# Nanobody substitutions against a Bacillota thioredoxin

The target was a thioredoxin from Bacillota, a member of a family of small redox proteins. The site spanned its N-terminus, a mostly hydrophobic patch of helix and strand, and neighbouring loops. All structures and binding effects described here were computed, not measured.

Target sequence: MLDDPGLIIIDFWAEWCQPCKMMAPVFAELNGEEDKVKFCKVNVDEQPNLASMFGIDSIPTLAVVQDRHTLTGMVGVHDKADIKAMLEKCKA

Starting nanobody: QVQLQESGGGLVQAGGSLRLSCAASGNTDSIVFMGWYRQAPGKEREFVAGIGFDIIGYADSVKGRFTISRDNAKNTVYLQMNSLKPEDTAVYYCAAFDYDNERLYWGQGTQVTVSS

Backbone model:
């Protein structure tokens, strides 16, 4: 279990989702820059029950978890600046 | 790299109770979800209950009868199964989702049989 993570961001996606694919390089780039943030991807076709538990009814969706609590989410395609701004707010 | 060990299955009369346990070992730092699935003969494996962070979910068929819980110190999840019905008869599998490998790990399963 995750007992010590600071901040986790979860990308809910699927292969048929072109907007998800547009966001994938941004997610990867942020992963390379944010050494205190853990980046998780959940394929909703492979893990439909996880998606359902998190209340995901559209994709792409980013969910942010800190200290085992779900803090916020972003629905739809967002650019690097938007995602980074959200992460900085969660760190404050 | 993650091993899941189930216990607590068995034979029980309808209306009775059982408590399943699943202990996770190995590289557990990346586990963000643990839960229970079941598979009855001739049916597909179906979700029963799961827990991830502060989120808990149940299949509709078990709501109000089954309770999932977690002991983080032991890396263990439990499934308390009350008011058991013959329809609950299945092999119950523990599952854990690992965000580093983006996959579910599965236990070997434990048989639960509810006789009428």
């Amino acid at each position: 279990m995750l007992d010590d993570p600071g901040l986790i961001i979860i990308d809910f996606w699927a292969e048929w989702c072109q907007p998800c694919k547009m966001m994938a390089p941004v997610f990867a780039e942020l992963n390379g820059e944010e050494d205190k943030v853990k980046f998780c991807k959940v394929n909703v076709d492979e893990q439909p029950n996880l998606a359902s538990m998190f209340g995901i009814d559209s994709i792409p969706t980013l969910a942010v978890v800190q200290d085992r609590h779900t803090l916020t989410g972003m629905v739809g395609v967002h650019d690097k600046a938007d995602i980074k701004a959200m992460l900085e707010k969660c760190k404050a | 790299q993650v091993q899941l060990q189930e216990s607590g299955g068995g034979l029980v009369q309808a209306g009775g109770s059982l408590r399943l346990s699943c202990a996770a070992s190995g590289n557990t730092d990346s586990i963000v979800f643990m839960g229970w699935y079941r598979q009855a003969p001739g049916k597909e494996r179906e979700f029963v209950a799961g827990i991830g962070f502060d989120i808990i979910g149940y299949a509709d068929s078990v709501k109000g009868r089954f309770t999932i819980s977690r002991d983080n110190a032991k890396n263990t999840v439990y499934l308390q199964m009350n008011s058991l019905k013959p329809e609950d008869t299945a092999v119950y599998y523990c599952a854990a989702f690992d965000y580093d490998n983006e996959r579910l790990y599965w236990g070997q399963g434990t048989q639960v049989t509810v006789s009428s």

Numbering runs sequentially along each chain, without an antibody numbering scheme. Every substitution was in the binder, and each candidate was built on and compared with the template, the best design up to that point.

## Isoleucine in place of Thr28, arginine in place of Tyr99

In the starting design, Thr28 in CDR1 grazed target Met1, and Tyr99 in CDR3 lay against target Lys38 and Cys40. The prediction was that binding would improve if both were replaced, and this candidate became the template.

Ile28 packed against Met1, and binder Ile31 and Met34 gained contacts with the target's N-terminus. Arg99 kept the tyrosine's contacts and formed a salt bridge with target Asp4, which may have offset the like charge of Lys38. Neither substitution was tested alone.

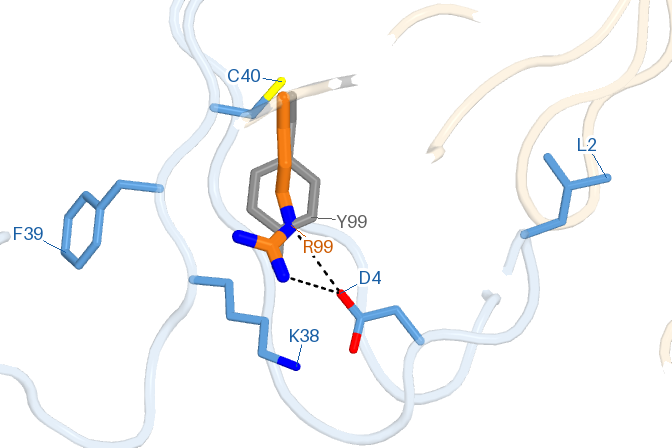
Arginine in place of Tyr99 near target Asp4, Lys38 and Cys40, with the old side chain gray, the new one orange and the target's residues blue. Dashes in these pictures mark polar contacts in a single prediction; the text goes by what most predictions agree on, which may be fewer bonds.

## Valine in place of Ile28, tyrosine in place of Asp54, arginine in place of Glu102

Ile28 rested on target Met1, while Glu102 in CDR3 skimmed target Lys41 and Glu46. Asp54 in CDR2 lay against target Arg68 and His69 and hydrogen-bonded to Arg68 and Thr70. In this binder, the three substitutions sharply reduced predicted binding.

No reliable pose emerged. Removing acidic groups near basic target residues was a possible cause.

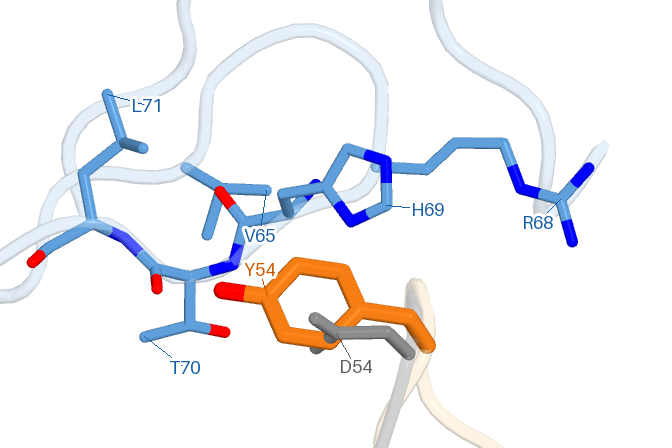
Tyrosine in place of Asp54, laid onto the template's pose near target Arg68, His69 and Thr70.

## Leucine in place of Asp29, glutamate in place of Arg99

Asp29 in CDR1 brushed target Met1 and Asp4, and Arg99 paired with Asp4 while resting on target Lys38 and Cys40. When the substitutions were introduced, modelled binding was greatly weakened.

The complex could not be modelled with confidence. Glutamate would forfeit the salt bridge and might repel Asp4, although the leucine could also have contributed.

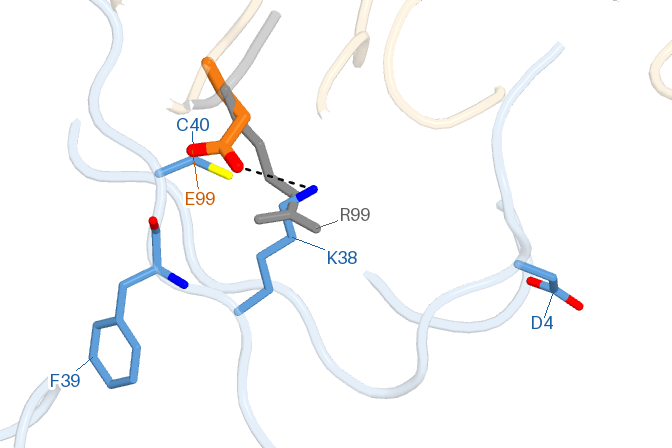
Glutamate in place of Arg99, near target Asp4, Lys38 and Cys40.

## Alanine in place of Asp29, asparagine in place of Phe53

Asp29 lay at the edge of the interface, whereas binder Phe53 in CDR2 nestled among target Ile8, Ile10, Phe54, Val65 and Arg68. As a result of the substitutions, predicted affinity fell steeply.

The pose was uncertain. A small polar asparagine would fill this hydrophobic pocket poorly, but both candidates lacking Asp29 fared badly, so that residue may also have mattered.

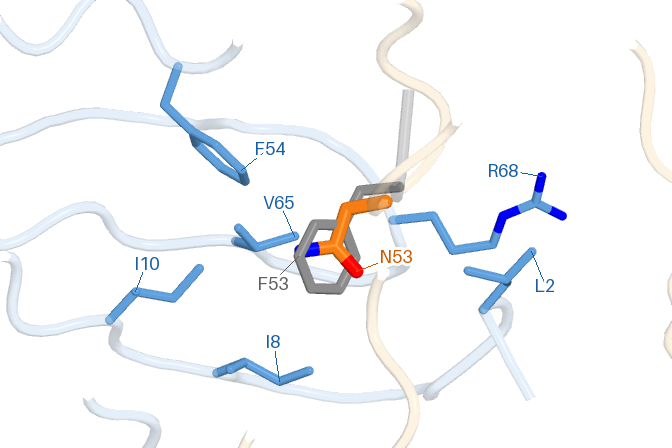
Asparagine in place of Phe53, laid onto the template's pose among target Ile8, Ile10, Phe54 and Val65.

## Valine in place of Ile31, leucine in place of Ile55

Ile31 in CDR1 touched target Met1 and made a backbone hydrogen bond with target Leu2. Ile55 in CDR2 covered target Met53 and Phe54. If both were replaced, binding would be expected to suffer badly.

The new residues kept those contacts, and Val31 added a backbone bond to target Asp3, but binder Asp54 lost its bonds to target Thr70. The contacts did not clearly explain so large a drop.

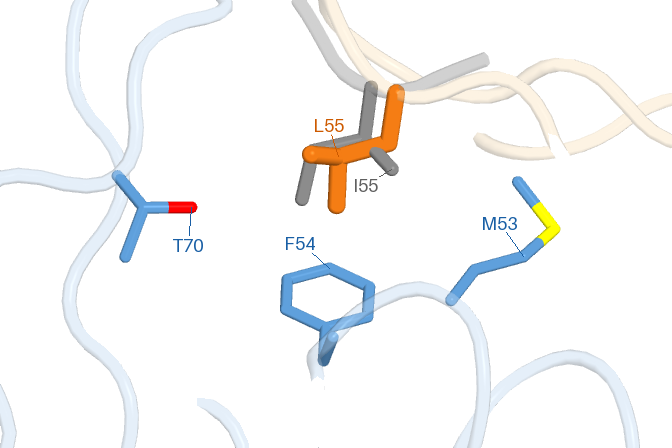
Leucine in place of Ile55, near target Met53, Phe54 and Thr70.

## Leucine in place of Phe33, methionine in place of Gly50, tyrosine in place of Phe97

Phe33 in CDR1 sat on target Leu50 and Met53, Gly50 in CDR2 grazed Met53, and Phe97 in CDR3 met target Val42, Gln47 and Leu50. Together, the substitutions greatly reduced this binder's computed binding.

Leu33 traded Met53 for target Phe54, Met50 contacted Leu50 and Met53, and Tyr97 added target Cys40 and a hydrogen bond to the target's Lys41 backbone. However, binder Ile31 and Tyr37 lost hydrogen bonds to target Leu2 and Asn49, respectively, suggesting that the repacking had shifted the binder.

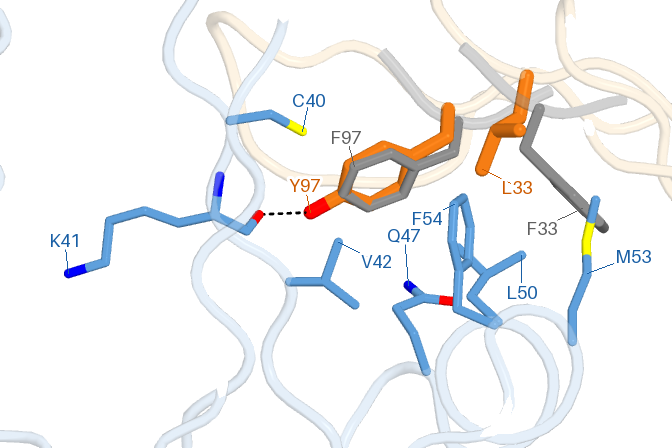
Tyrosine in place of Phe97 and leucine in place of Phe33, near target Lys41, Val42, Leu50 and Met53.

## Isoleucine in place of Val32

Val32 in CDR1 made slight contact with target Leu2 and Cys40. When isoleucine was introduced, predicted binding improved, and this candidate became the template.

Ile32 also reached target Ile10, though all its contacts stayed light. Binder Glu102 settled against target Lys41 and hydrogen-bonded to its backbone, while binder Phe53 and Asp54 lost packing on target Ile10 and Arg68, respectively. The extra methylene may have filled a small hydrophobic gap and adjusted the binder's seating.

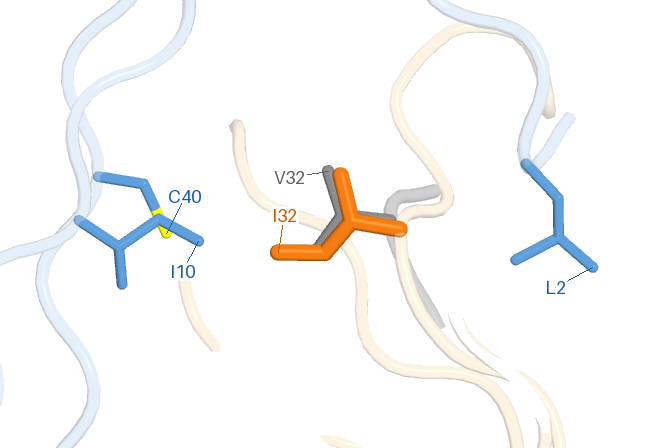
Isoleucine in place of Val32, near target Leu2, Ile10 and Cys40.

## Glycine in place of Phe33, leucine in place of Ile51

Phe33 covered target Leu50 and Met53, and Ile51 in CDR2 skimmed target Leu2 and Met53. As a result of the pair, modelled affinity decreased markedly.

Leu51 packed against Leu2, but Gly33 only brushed that residue. Binder Phe47 lost Met53, and binder Asp54 exchanged its hydrogen bonds to target Thr70 for one to His69. Stripping an aromatic ring from the hydrophobic helix face was the likeliest cause.

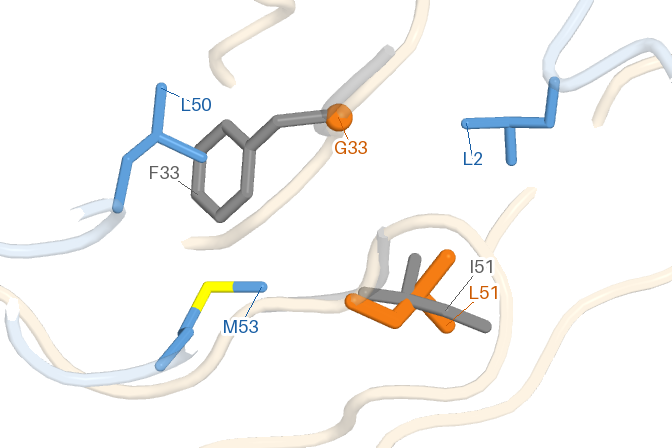
Glycine in place of Phe33 and leucine in place of Ile51, near target Leu2, Leu50 and Met53.

## Valine in place of Ile31, lysine in place of Glu102

Ile31 held target Met1 and Leu2, and Glu102 lay against target Lys41, bonded to its backbone. If these substitutions were made, binding would be severely compromised, according to the prediction.

No dependable pose was found. Lysine could repel Lys41, but valine at position 31 had already appeared in a poor candidate, so either might have been responsible.

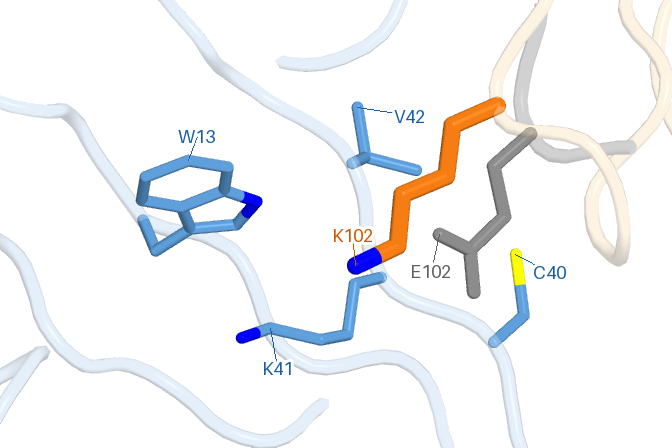
Lysine in place of Glu102, laid onto the template's pose near target Cys40, Lys41 and Val42.

## Leucine in place of Asp98

Asp98 in CDR3 had no lasting contact with the target. In this binder, leucine did not appreciably alter predicted binding, and the template was retained.

Leu98 also stayed clear of the target, which probably explained the tolerance, although binder Ile31 gained packing on target Leu2.

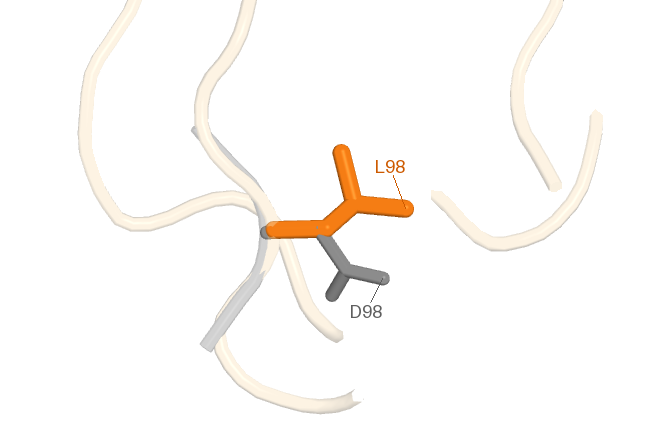
Leucine in place of Asp98, with no target residue close enough to be drawn.

## Alanine in place of Gly52, leucine in place of Asp98, aspartate in place of Asn101

Gly52 in CDR2 grazed target Leu2 and Met53, while Asp98 and Asn101 in CDR3 made no steady contact. When all three substitutions entered the template, computed binding improved, and they were carried forward.

Ala52 packed against target Phe54, whereas Leu98 and Asp101 remained off the interface. Binder Asp54 swapped a hydrogen bond to target Thr70 for one to His69, and binder Phe47 lost target Met53. The added methyl group was a plausible source of the gain, since Leu98 alone had been neutral, but it was never isolated.

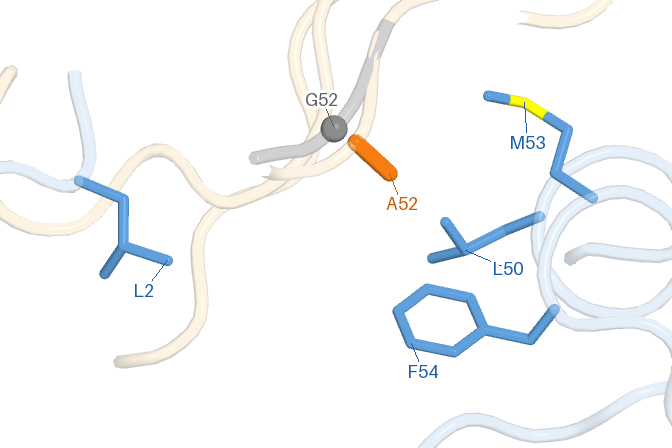
Alanine in place of Gly52, near target Leu2, Met53 and Phe54.

## Tryptophan in place of Gly50, leucine in place of Ile51, glutamate in place of Asp54

Gly50 and Ile51 both brushed target Met53. Asp54 rested on target Arg68, sharing a backbone hydrogen bond with it, and also bonded to target His69. As a result of the substitutions, expected affinity dropped sharply.

Trp50 contacted target Leu50 and Met53, and Leu51 skimmed target Leu2. Glu54 formed a salt bridge with Arg68 but lost both hydrogen bonds. Binder Phe33 slid from Met53 to target Phe54, which binder Phe53 no longer touched. The bulky tryptophan may have displaced these rings.

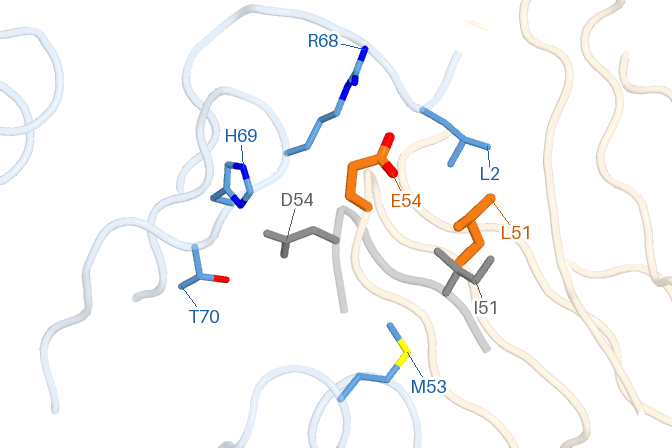
Glutamate in place of Asp54 and leucine in place of Ile51, near target Leu2, Met53, Arg68 and His69.

## Leucine in place of Ile28

Ile28 now touched target Met1 only lightly. If leucine took its place, predicted binding would be essentially untouched, so the template stood.

Leu28 packed more fully against Met1, but this peripheral contact apparently counted for little.

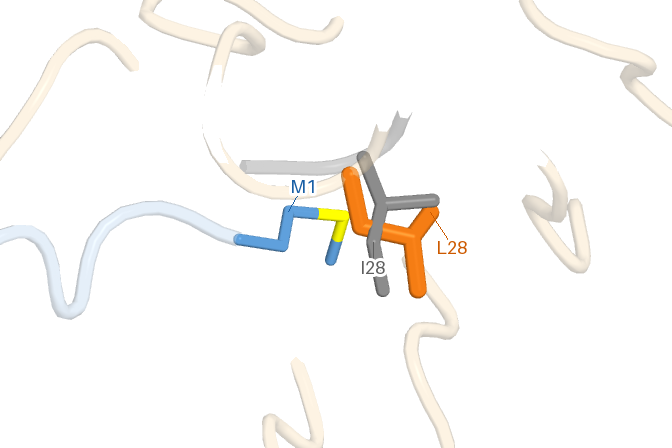
Leucine in place of Ile28, beside target Met1.

## Arginine in place of Phe53, glutamate in place of Asp54

Binder Phe53 sat among target Ile8, Phe54, Val65 and Arg68, and Asp54 bonded to target Arg68 and His69. In this binder, the pair strongly reduced modelled binding.

Arg53 hydrogen-bonded to the backbones of target Asp4 and Asp67 but left Ile8 and Phe54. Glu54 kept the backbone bond to Arg68 and added a salt bridge, while losing His69. The new polar contacts probably could not repay the lost hydrophobic burial.

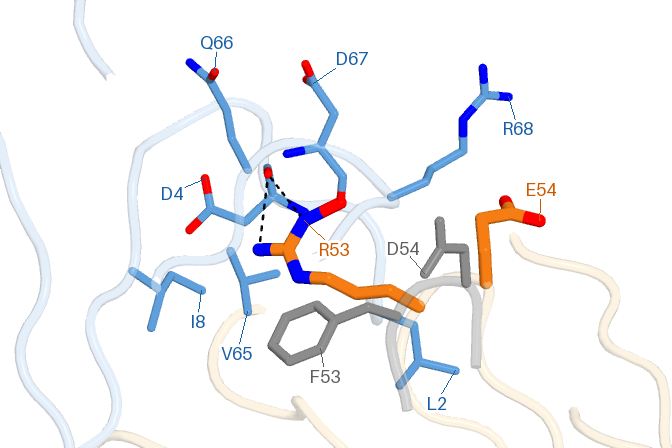
Arginine in place of Phe53 and glutamate in place of Asp54, near target Asp4, Ile8, Val65, Asp67 and Arg68.

## Threonine in place of Ile28, aspartate in place of Gly57

Ile28 grazed target Met1, and Gly57 in CDR2 grazed target Met53. When both were replaced, predicted binding was left about the same, and neither substitution was kept.

Thr28 still brushed Met1, and Asp57 leaned on Met53, while binder Ala52 lost target Phe54. Restoring the original threonine at no evident cost suggested that position 28 was permissive.

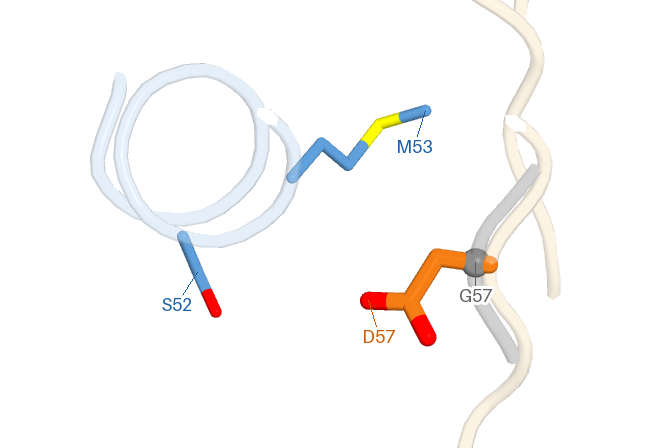
Aspartate in place of Gly57, near target Ser52 and Met53.

## Leucine in place of Ala52, glycine in place of Leu104

Ala52 lay against target Phe54, and Leu104 in CDR3 skimmed target Gln47. As a result of the substitutions, computed affinity decreased greatly.

The pose could not be trusted. Leucine may have overfilled a space suited to glycine or alanine, or the new glycine may have loosened CDR3.

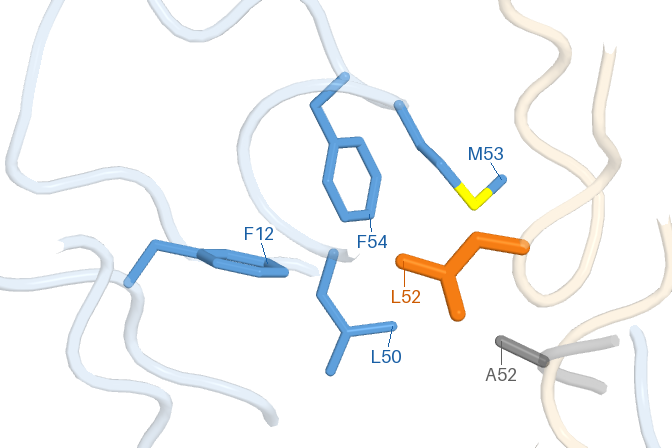
Leucine in place of Ala52, near target Leu50, Met53 and Phe54.

## The overall best design

The best design carried Ile28, Ile32, Ala52, Leu98, Arg99 and Asp101. Its predicted binding was far better than that of the starting nanobody, and its interface was modelled with confidence.

Final sequence: QVQLQESGGGLVQAGGSLRLSCAASGNIDSIIFMGWYRQAPGKEREFVAGIAFDIIGYADSVKGRFTISRDNAKNTVYLQMNSLKPEDTAVYYCAAFLRDDERLYWGQGTQVTVSS

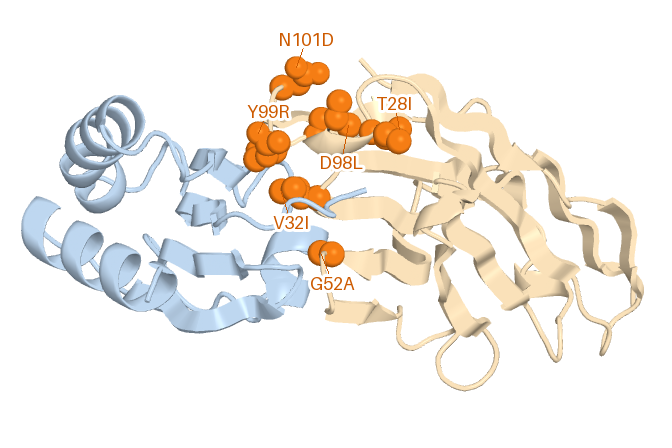
The whole final complex, with the target pale blue, the binder pale orange and the side chains that differ from the start as orange spheres.

## What the target wants from a binder

The predictions favored a closely fitted hydrophobic core: binder Phe33 on target Leu50 and Met53, binder Phe53 among target Ile8, Phe54 and Val65, binder Ile55 on target Met53 and Phe54, and binder Phe97 across target Cys40, Val42, Gln47 and Leu50. Modest additions suited this core, namely isoleucine at binder position 32 and probably alanine at 52.

Around it, they favored binder Ile31 along the target's N-terminus, Tyr37 bonded to target Asn49, a short acidic Asp54 at target Arg68 and His69, and Glu102 at target Lys41. Binder Arg99 lay against target Lys38 and Cys40, although its early salt bridge was absent from the final model. Binder positions 28 and 98 appeared tolerant.

The predictions disfavored bulk at binder positions 50 and 52, smaller residues at 31 and 33, polar residues at 53, longer ones at 54, and charge reversals at 99 and 102. These warnings remain inferences, because each came from candidates with several substitutions.